Researcher: The target is a carboxymuconolactone decarboxylase family protein from Bacillota: MDLKTRELLTLCIISALGGAEGQVKAHVQGNVNVGNDKETLITAITHCLPYIGFPRTLNALASVNEIIPEN

The starting nanobody, numbered sequentially like the target, is: QVQLQESGGGLVQAGGSLRLSCAASERTVRHYLFGWFRQAPGREREFLAQIMWIIGAAYYAESVKDRTTISRDNAKNTVYLEMNNLNADDTGIYFCAAASLLRLRPDGEFHYWGQGTQVTVSS

Backbone model:
Amino acid sequence: MDLKTRELLTLCIISALGGAEGQVKAHVQGNVNVGNDKETLITAITHCLPYIGFPRTLNALASVNEIIPEN
Amino acid sequence: QVQLQESGGGLVQAGGSLRLSCAASERTVRHYLFGWFRQAPGREREFLAQIMWIIGAAYYAESVKDRTTISRDNAKNTVYLEMNNLNADDTGIYFCAAASLLRLRPDGEFHYWGQGTQVTVSS
């Protein structure tokens, strides 16, 4: 499994657990560091929605936006 | 900035149905969360339903989920609200709302709102 895919999966897993806001943000930064762009992160987390529900999905998306704000 | 325009309101008989439309001005709405709200005279604005555009996943307020459907049409950049078995308590102004997933904050507030469309339910 390449590094980009592993970092993306880790972000999705941490986002699903809840109560790990600081770890979610750290893994958002980790995804940036390996070259995953914001749209990739938003899309991946959005596709978790049917499994983790709206509250956890929206919280994870907010964490992405905090670390990678719009220009 | 997305701009929203509701349509489909009007006078409906009790026991009937409504189908509202919300046209979005953006060509691409894939990274948006859309919602429907309503406000009766003298009452606070009430959440009804929301939909995550890209995957079509929906969430409904408990009070209306058994008779309400939110959906979208990718070709028309339009969100719909259908509600059945209407009664007088359903009278009010119905608002479409949107939030960009690229700017979403933890409070989850919708930042773009339509002008609203009046729905009046007669006995």

Modeller: All structures and outcomes here are computed, so experiments might show something different.

Researcher: What does I55V do in the binder's CDR2?

Modeller: It ranks higher and becomes the best design so far. Valine lies against the target's T46, H47, L49 and P50, just as isoleucine does, so the contacts don't explain the gain.

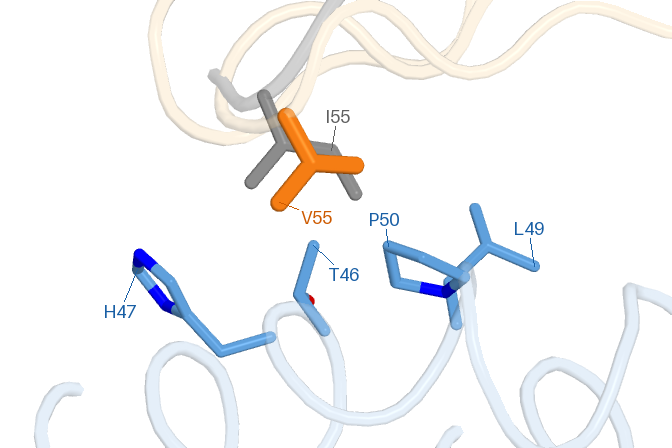
I55V beside target T46, H47, L49 and P50, with the old side chain gray, the new one orange and target residues blue. Here and below, any dashes link polar atoms that lie close in one sampled model; the description keeps to bonds found in a majority of the models.

Researcher: How about Y59F+L101K, in CDR2 and CDR3?

Modeller: The pair ranks far lower and is dropped. Beforehand, Y59 rests on target F54, while L101 touches target I42 and L61 and hydrogen-bonds to N65 through its backbone. The variant has no reliably placed complex. A charge in that nonpolar patch may be costly, but the two substitutions aren't separated.

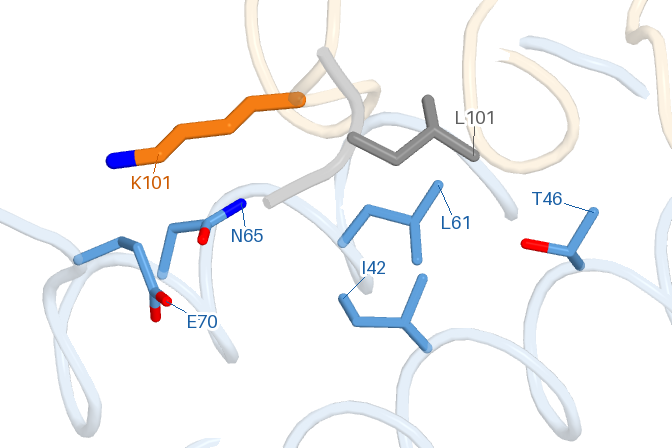
L101K laid onto the earlier design's pose, near target I42, T46, L61, N65 and E70.

Researcher: And V29I, in CDR1?

Modeller: It is predicted to be harmless but no help, so V29 stays. Neither side chain keeps steady contact with the target. Binder L33 picks up target F54, without evident benefit.

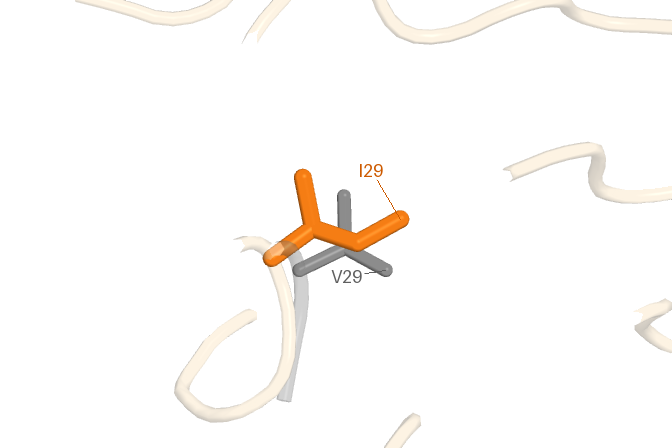
V29I, with no target residue close enough to draw.

Researcher: What happens with M52L in CDR2?

Modeller: The calculation strongly disfavors it, so M52 remains. Methionine spans target T46, L49 and F54, whereas leucine yields no dependable pose. Both are hydrophobic, so this spot may need methionine's flexible, unbranched shape.

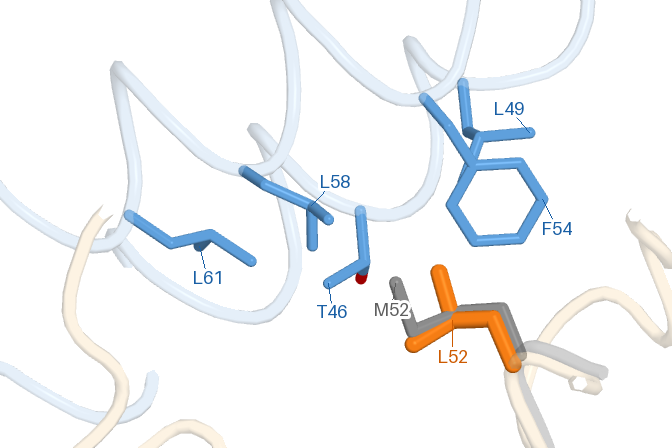
M52L with target T46, L49, F54, L58 and L61.

Researcher: What about H31K+L104A, in CDR1 and CDR3?

Modeller: Together they rank lower and are discarded. H31 only grazes the target, and lysine makes a salt bridge with its E39. Alanine at 104 retains the backbone hydrogen bond to target N65 but loses leucine's packing against L58 and L61. That loss plausibly outweighs the new charge pair.

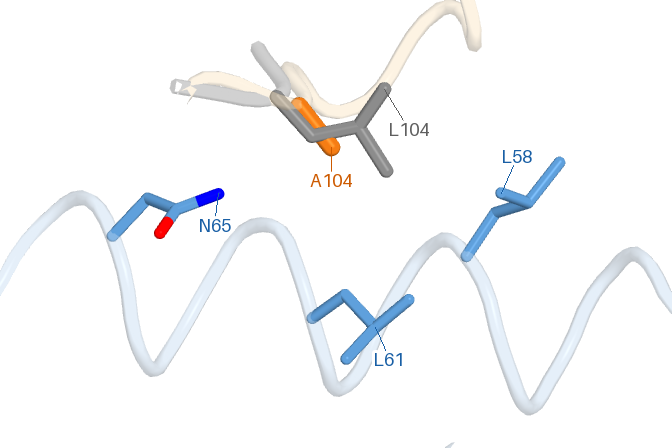
L104A beside target L58, L61 and N65.

Researcher: How does L33N+R103Y fare, in the same two loops?

Modeller: It is predicted to be very harmful, and neither substitution is kept. Position 33 skims target F54 and L58 before and after. Tyrosine at 103 brushes target P69 and N71 as well as arginine's neighbors, N65 and E70. Binder H31 gains target E39, while binder P106 loses A62. A polar group beside hydrophobic residues could hurt, as could removing a positive charge near E70.

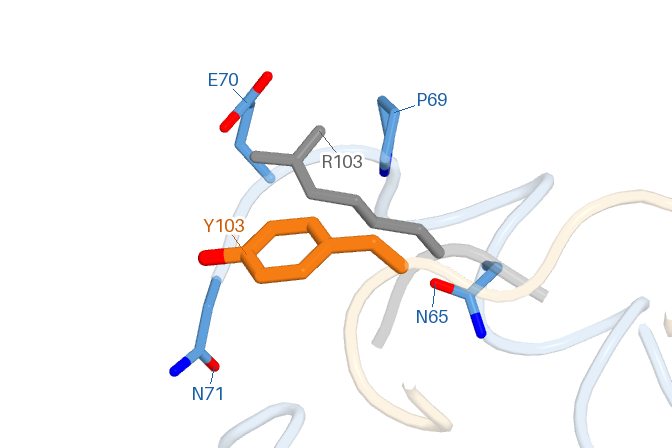
R103Y near target N65, P69, E70 and N71.

Researcher: What comes of L102F+R105G, both in CDR3?

Modeller: This ranks much higher and is now the best design so far. Phenylalanine preserves leucine's backbone hydrogen bond to target K38 and its packing against K38 and I42, and also reaches E39 and E70. Position 105 hardly meets target A62 either way. Binder H31 gains a hydrogen bond to E39, though binder L101 and P106 lose L61 and A62, respectively. The broad ring may help, but this step can't divide the credit.

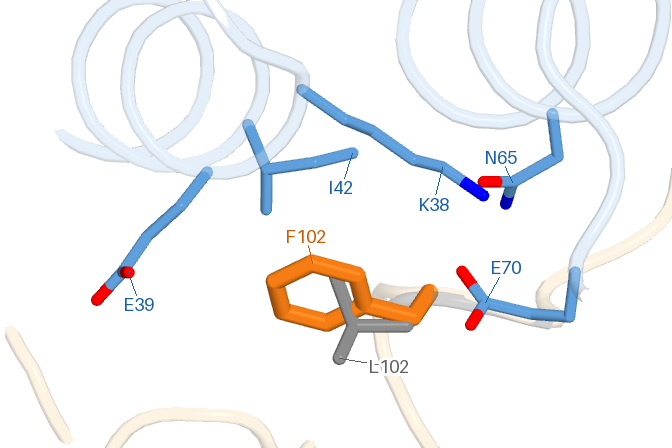
L102F among target K38, E39, I42, N65 and E70.

Researcher: Next is A57V+A99V, in CDR2 and CDR3.

Modeller: The calculation favors the pair, and both are carried forward. A57 touches target L49, and the larger valine extends to P50, which binder V55 gives up. Position 99 has no consistent target contact with either side chain. Better cover of L49 and P50 or an effect within the nanobody could be responsible.

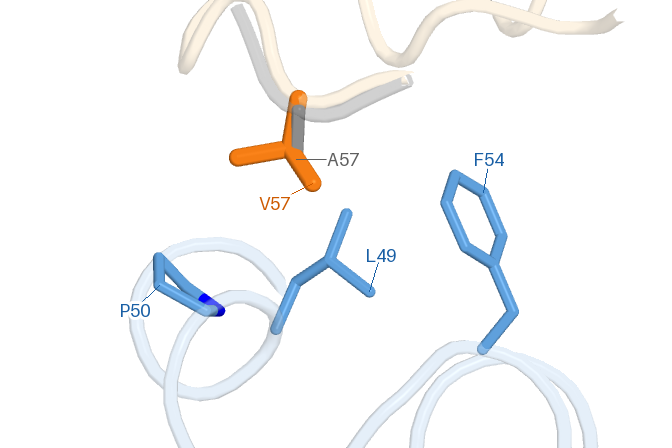
A57V beside target L49, P50 and F54.

Researcher: What if position 102 goes back, with F102L?

Modeller: That ranks lower, so F102 stays. Leucine holds the backbone bond and still meets target K38 and E70, but loses E39 and I42. With G105 unchanged, this shows that phenylalanine itself contributes to the prediction.

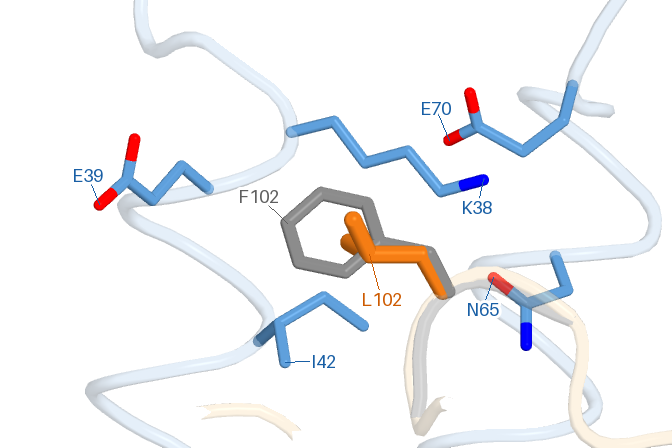
F102L with target K38, E39, I42, N65 and E70.

Researcher: And F102G?

Modeller: It is disfavored by the calculation and set aside. The backbone bond to target K38 survives, but all the ring's packing disappears. A new hydrogen bond from binder H31 to target T43 apparently doesn't compensate.

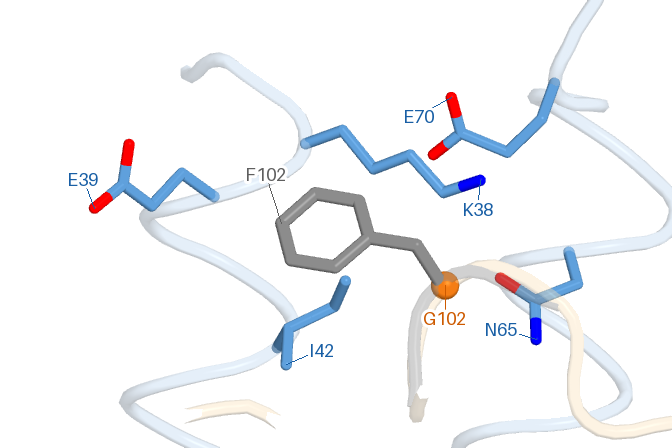
F102G with target K38, E39, I42, N65 and E70.

Researcher: What does Y59W do on its own?

Modeller: The ranking is about level, so Y59 is retained. Tryptophan rests on target F54 as tyrosine does and adds P55. Either aromatic ring seems adequate.

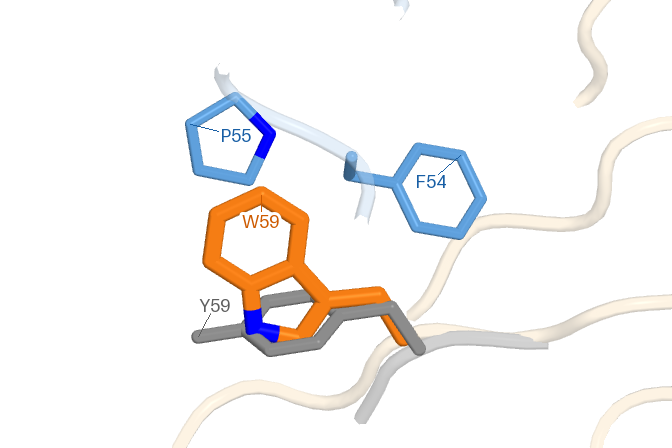
Y59W beside target F54 and P55.

Researcher: How about L33D+Y59I?

Modeller: These are predicted to be very harmful and are not adopted. L33 now packs against target F54 and L58, which aspartate scarcely reaches. Isoleucine at 59 still touches F54, though without a ring. A charge beside that hydrophobic surface is a likely cost, echoing the step with L33N, but neither polar substitution appears alone.

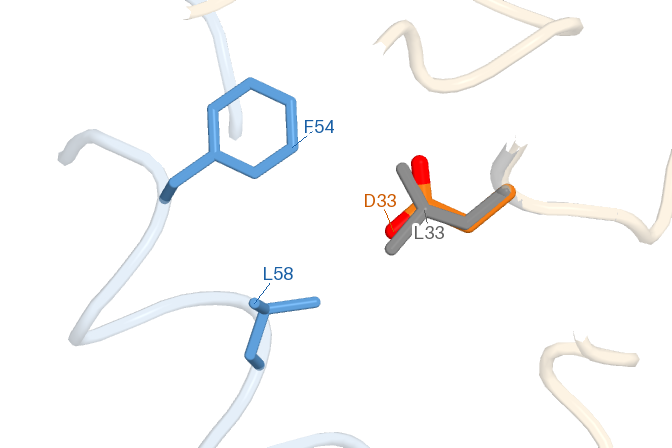
L33D near target F54 and L58.

Researcher: What about V55N?

Modeller: It is predicted to be harmless, with no gain, so V55 stays. Valine's contact with target H47 gives way to a hydrogen bond from asparagine to the backbone of target T46. Binder I54 loses T46 and H47, and binder H31 loses its packing on E39. The new bond may offset those losses.

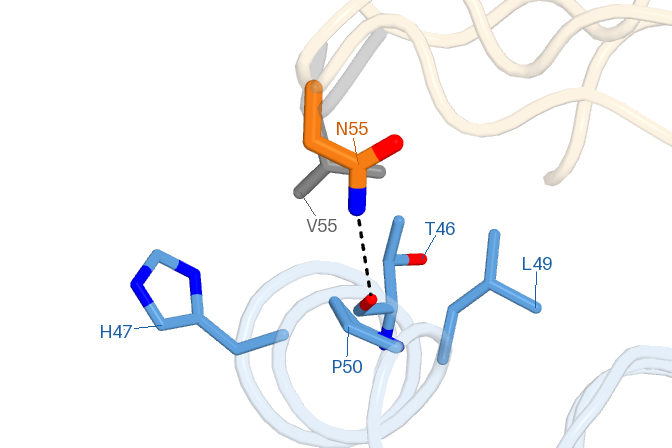
V55N with target T46, H47, L49 and P50.

Researcher: And its CDR2 neighbor, with I54L?

Modeller: This substitution is predicted to be helpful and joins the best design so far. Both side chains lie against target T46 and H47. Leucine branches farther from the backbone and may fit more comfortably, but the contacts show no reason for the difference.

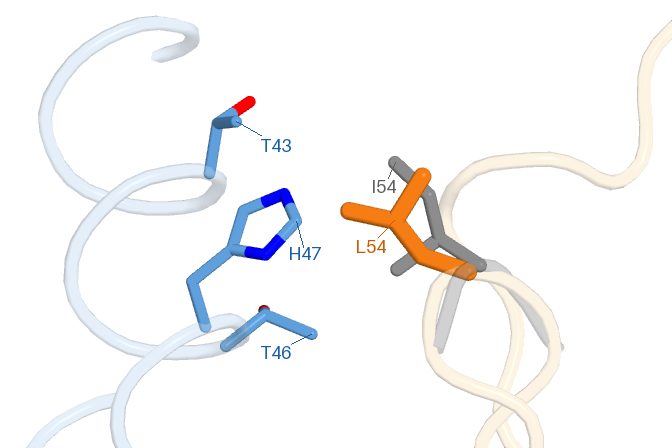
I54L beside target T43, T46 and H47.

Researcher: What happens with L33M+F102L?

Modeller: The pair ranks lower and is left behind. Methionine adds target L58 to leucine's contact with F54, and binder H31 gains I42. At 102, leucine keeps the backbone bond and target E70 but loses packing against K38, E39 and I42. Since F102L is disfavored alone, L33M need not be at fault.

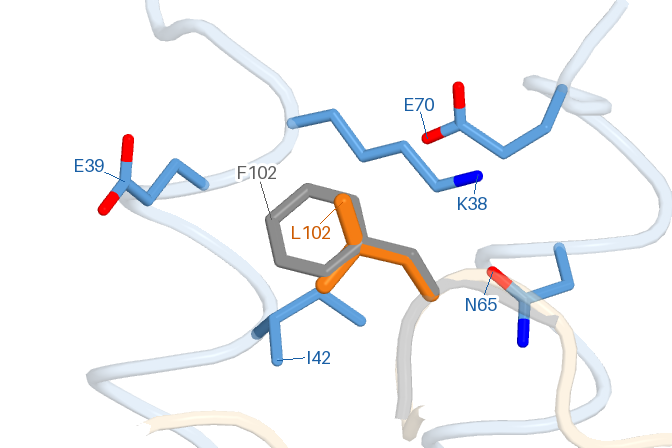
F102L near target K38, E39, I42, N65 and E70.

Researcher: What does L101K do by itself?

Modeller: It ranks far lower, so L101 remains. Lysine keeps leucine's contacts with target I42 and T46 and the backbone bond to N65, but loses L61. Binder H31 loses its hydrogen bond to E39, while binder L33 gains L58. This largely nonpolar patch probably accommodates a charge poorly, which could also account for the Y59F+L101K result.

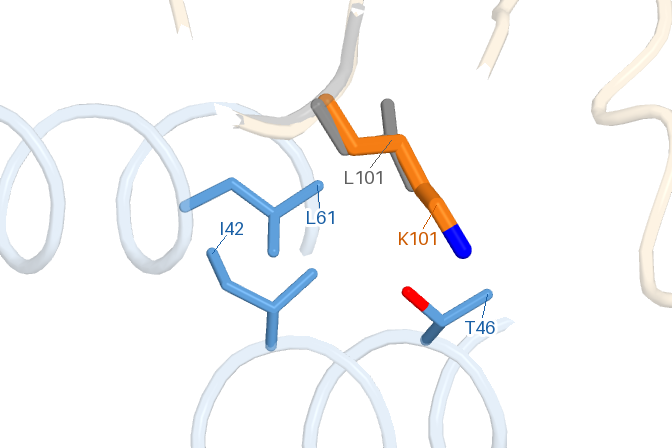
L101K beside target I42, T46 and L61.

Researcher: And Y59H+L101Y?

Modeller: The calculation strongly disfavors it, and the best design so far stands. Histidine still meets target F54, and tyrosine preserves all of L101's contacts. Elsewhere, binder M52 trades target T46 for T57 and L58, binder L33 loses F54, and binder H31 loses its bond to E39. Tyrosine's bulk may displace the neighboring loops, though histidine could share the blame.

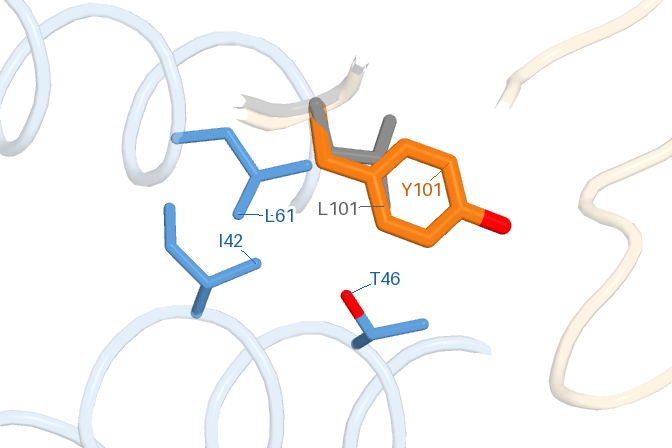
L101Y beside target I42, T46 and L61.

Researcher: How does H31F+V57T fare?

Modeller: It ranks about the same and isn't carried forward. Phenylalanine replaces histidine's hydrogen bond to target E39 and contact with T43 with packing against E39 and I42. Threonine holds target L49 but cedes P50 to binder V55. Binder L33 and L54 gain L58 and T43, respectively, so gains and losses may balance.

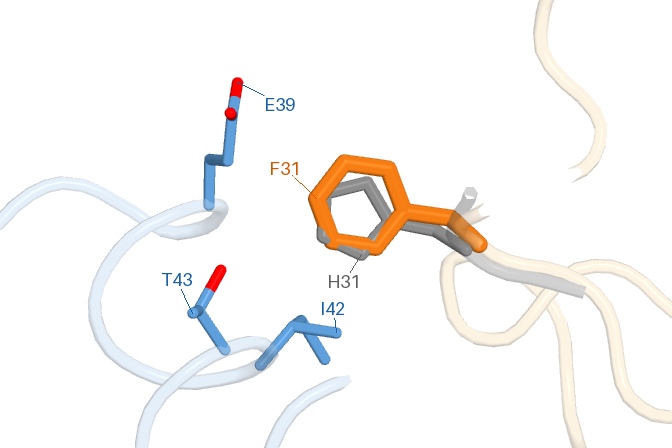
H31F near target E39, I42 and T43.

Researcher: What about F102L alone, now that L54 is in place?

Modeller: It is predicted to be harmful, and F102 is kept. Leucine maintains the backbone bond and packing with target K38 but loses E39, I42 and E70. Again, the smaller side chain seems to cover too little.

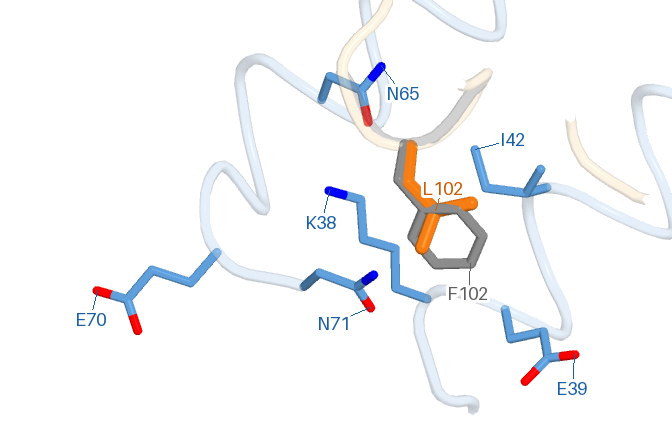
F102L with target K38, E39, I42, N65, E70 and N71.

Researcher: Which design comes out best overall?

Modeller: The one carrying I54L+I55V+A57V+A99V+L102F+R105G, which ranks far higher than the start and has a confidently predicted interface: QVQLQESGGGLVQAGGSLRLSCAASERTVRHYLFGWFRQAPGREREFLAQIMWLVGVAYYAESVKDRTTISRDNAKNTVYLEMNNLNADDTGIYFCAAVSLFRLGPDGEFHYWGQGTQVTVSS

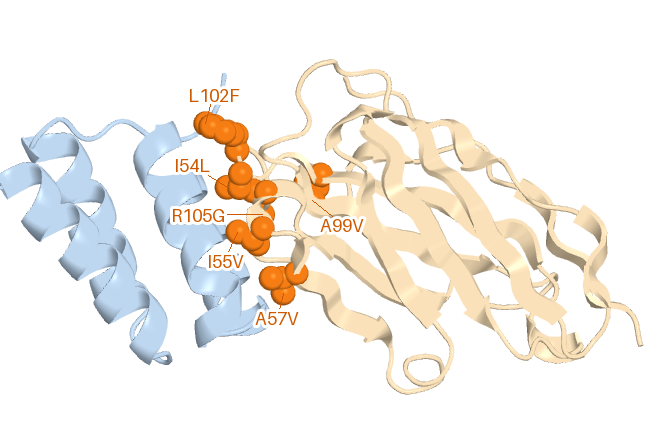
The final complex, target pale blue and binder pale orange, with side chains that differ from the start as orange spheres.

Researcher: What does this target want from a binder?

Modeller: The predictions favor hydrophobic cover of its helical surface, supported by backbone hydrogen bonds from binder positions 101 and 104 to target N65 and from 102 to K38. In CDR3, they favor leucine at 101 against target I42, T46 and L61, and phenylalanine at 102 across K38, E39, I42 and E70. The best design also keeps L104 against target L58 and L61, and R103 beside E70 and N71.

In CDR2, they favor methionine at 52 over target T46, L49 and F54, leucine at 54 against T46 and H47, and valine or asparagine at 55. Binder V57 covers target L49 and P50, while binder L33, Q50 and a tyrosine or tryptophan at 59 surround F54.

The clearest things to avoid are lysine at 101, leucine at 52, and leucine or glycine at 102. Polar residues at 33, tyrosine at 101 or 103, isoleucine or histidine at 59, and alanine at 104 are also suspect, though they are disfavored only in pairs.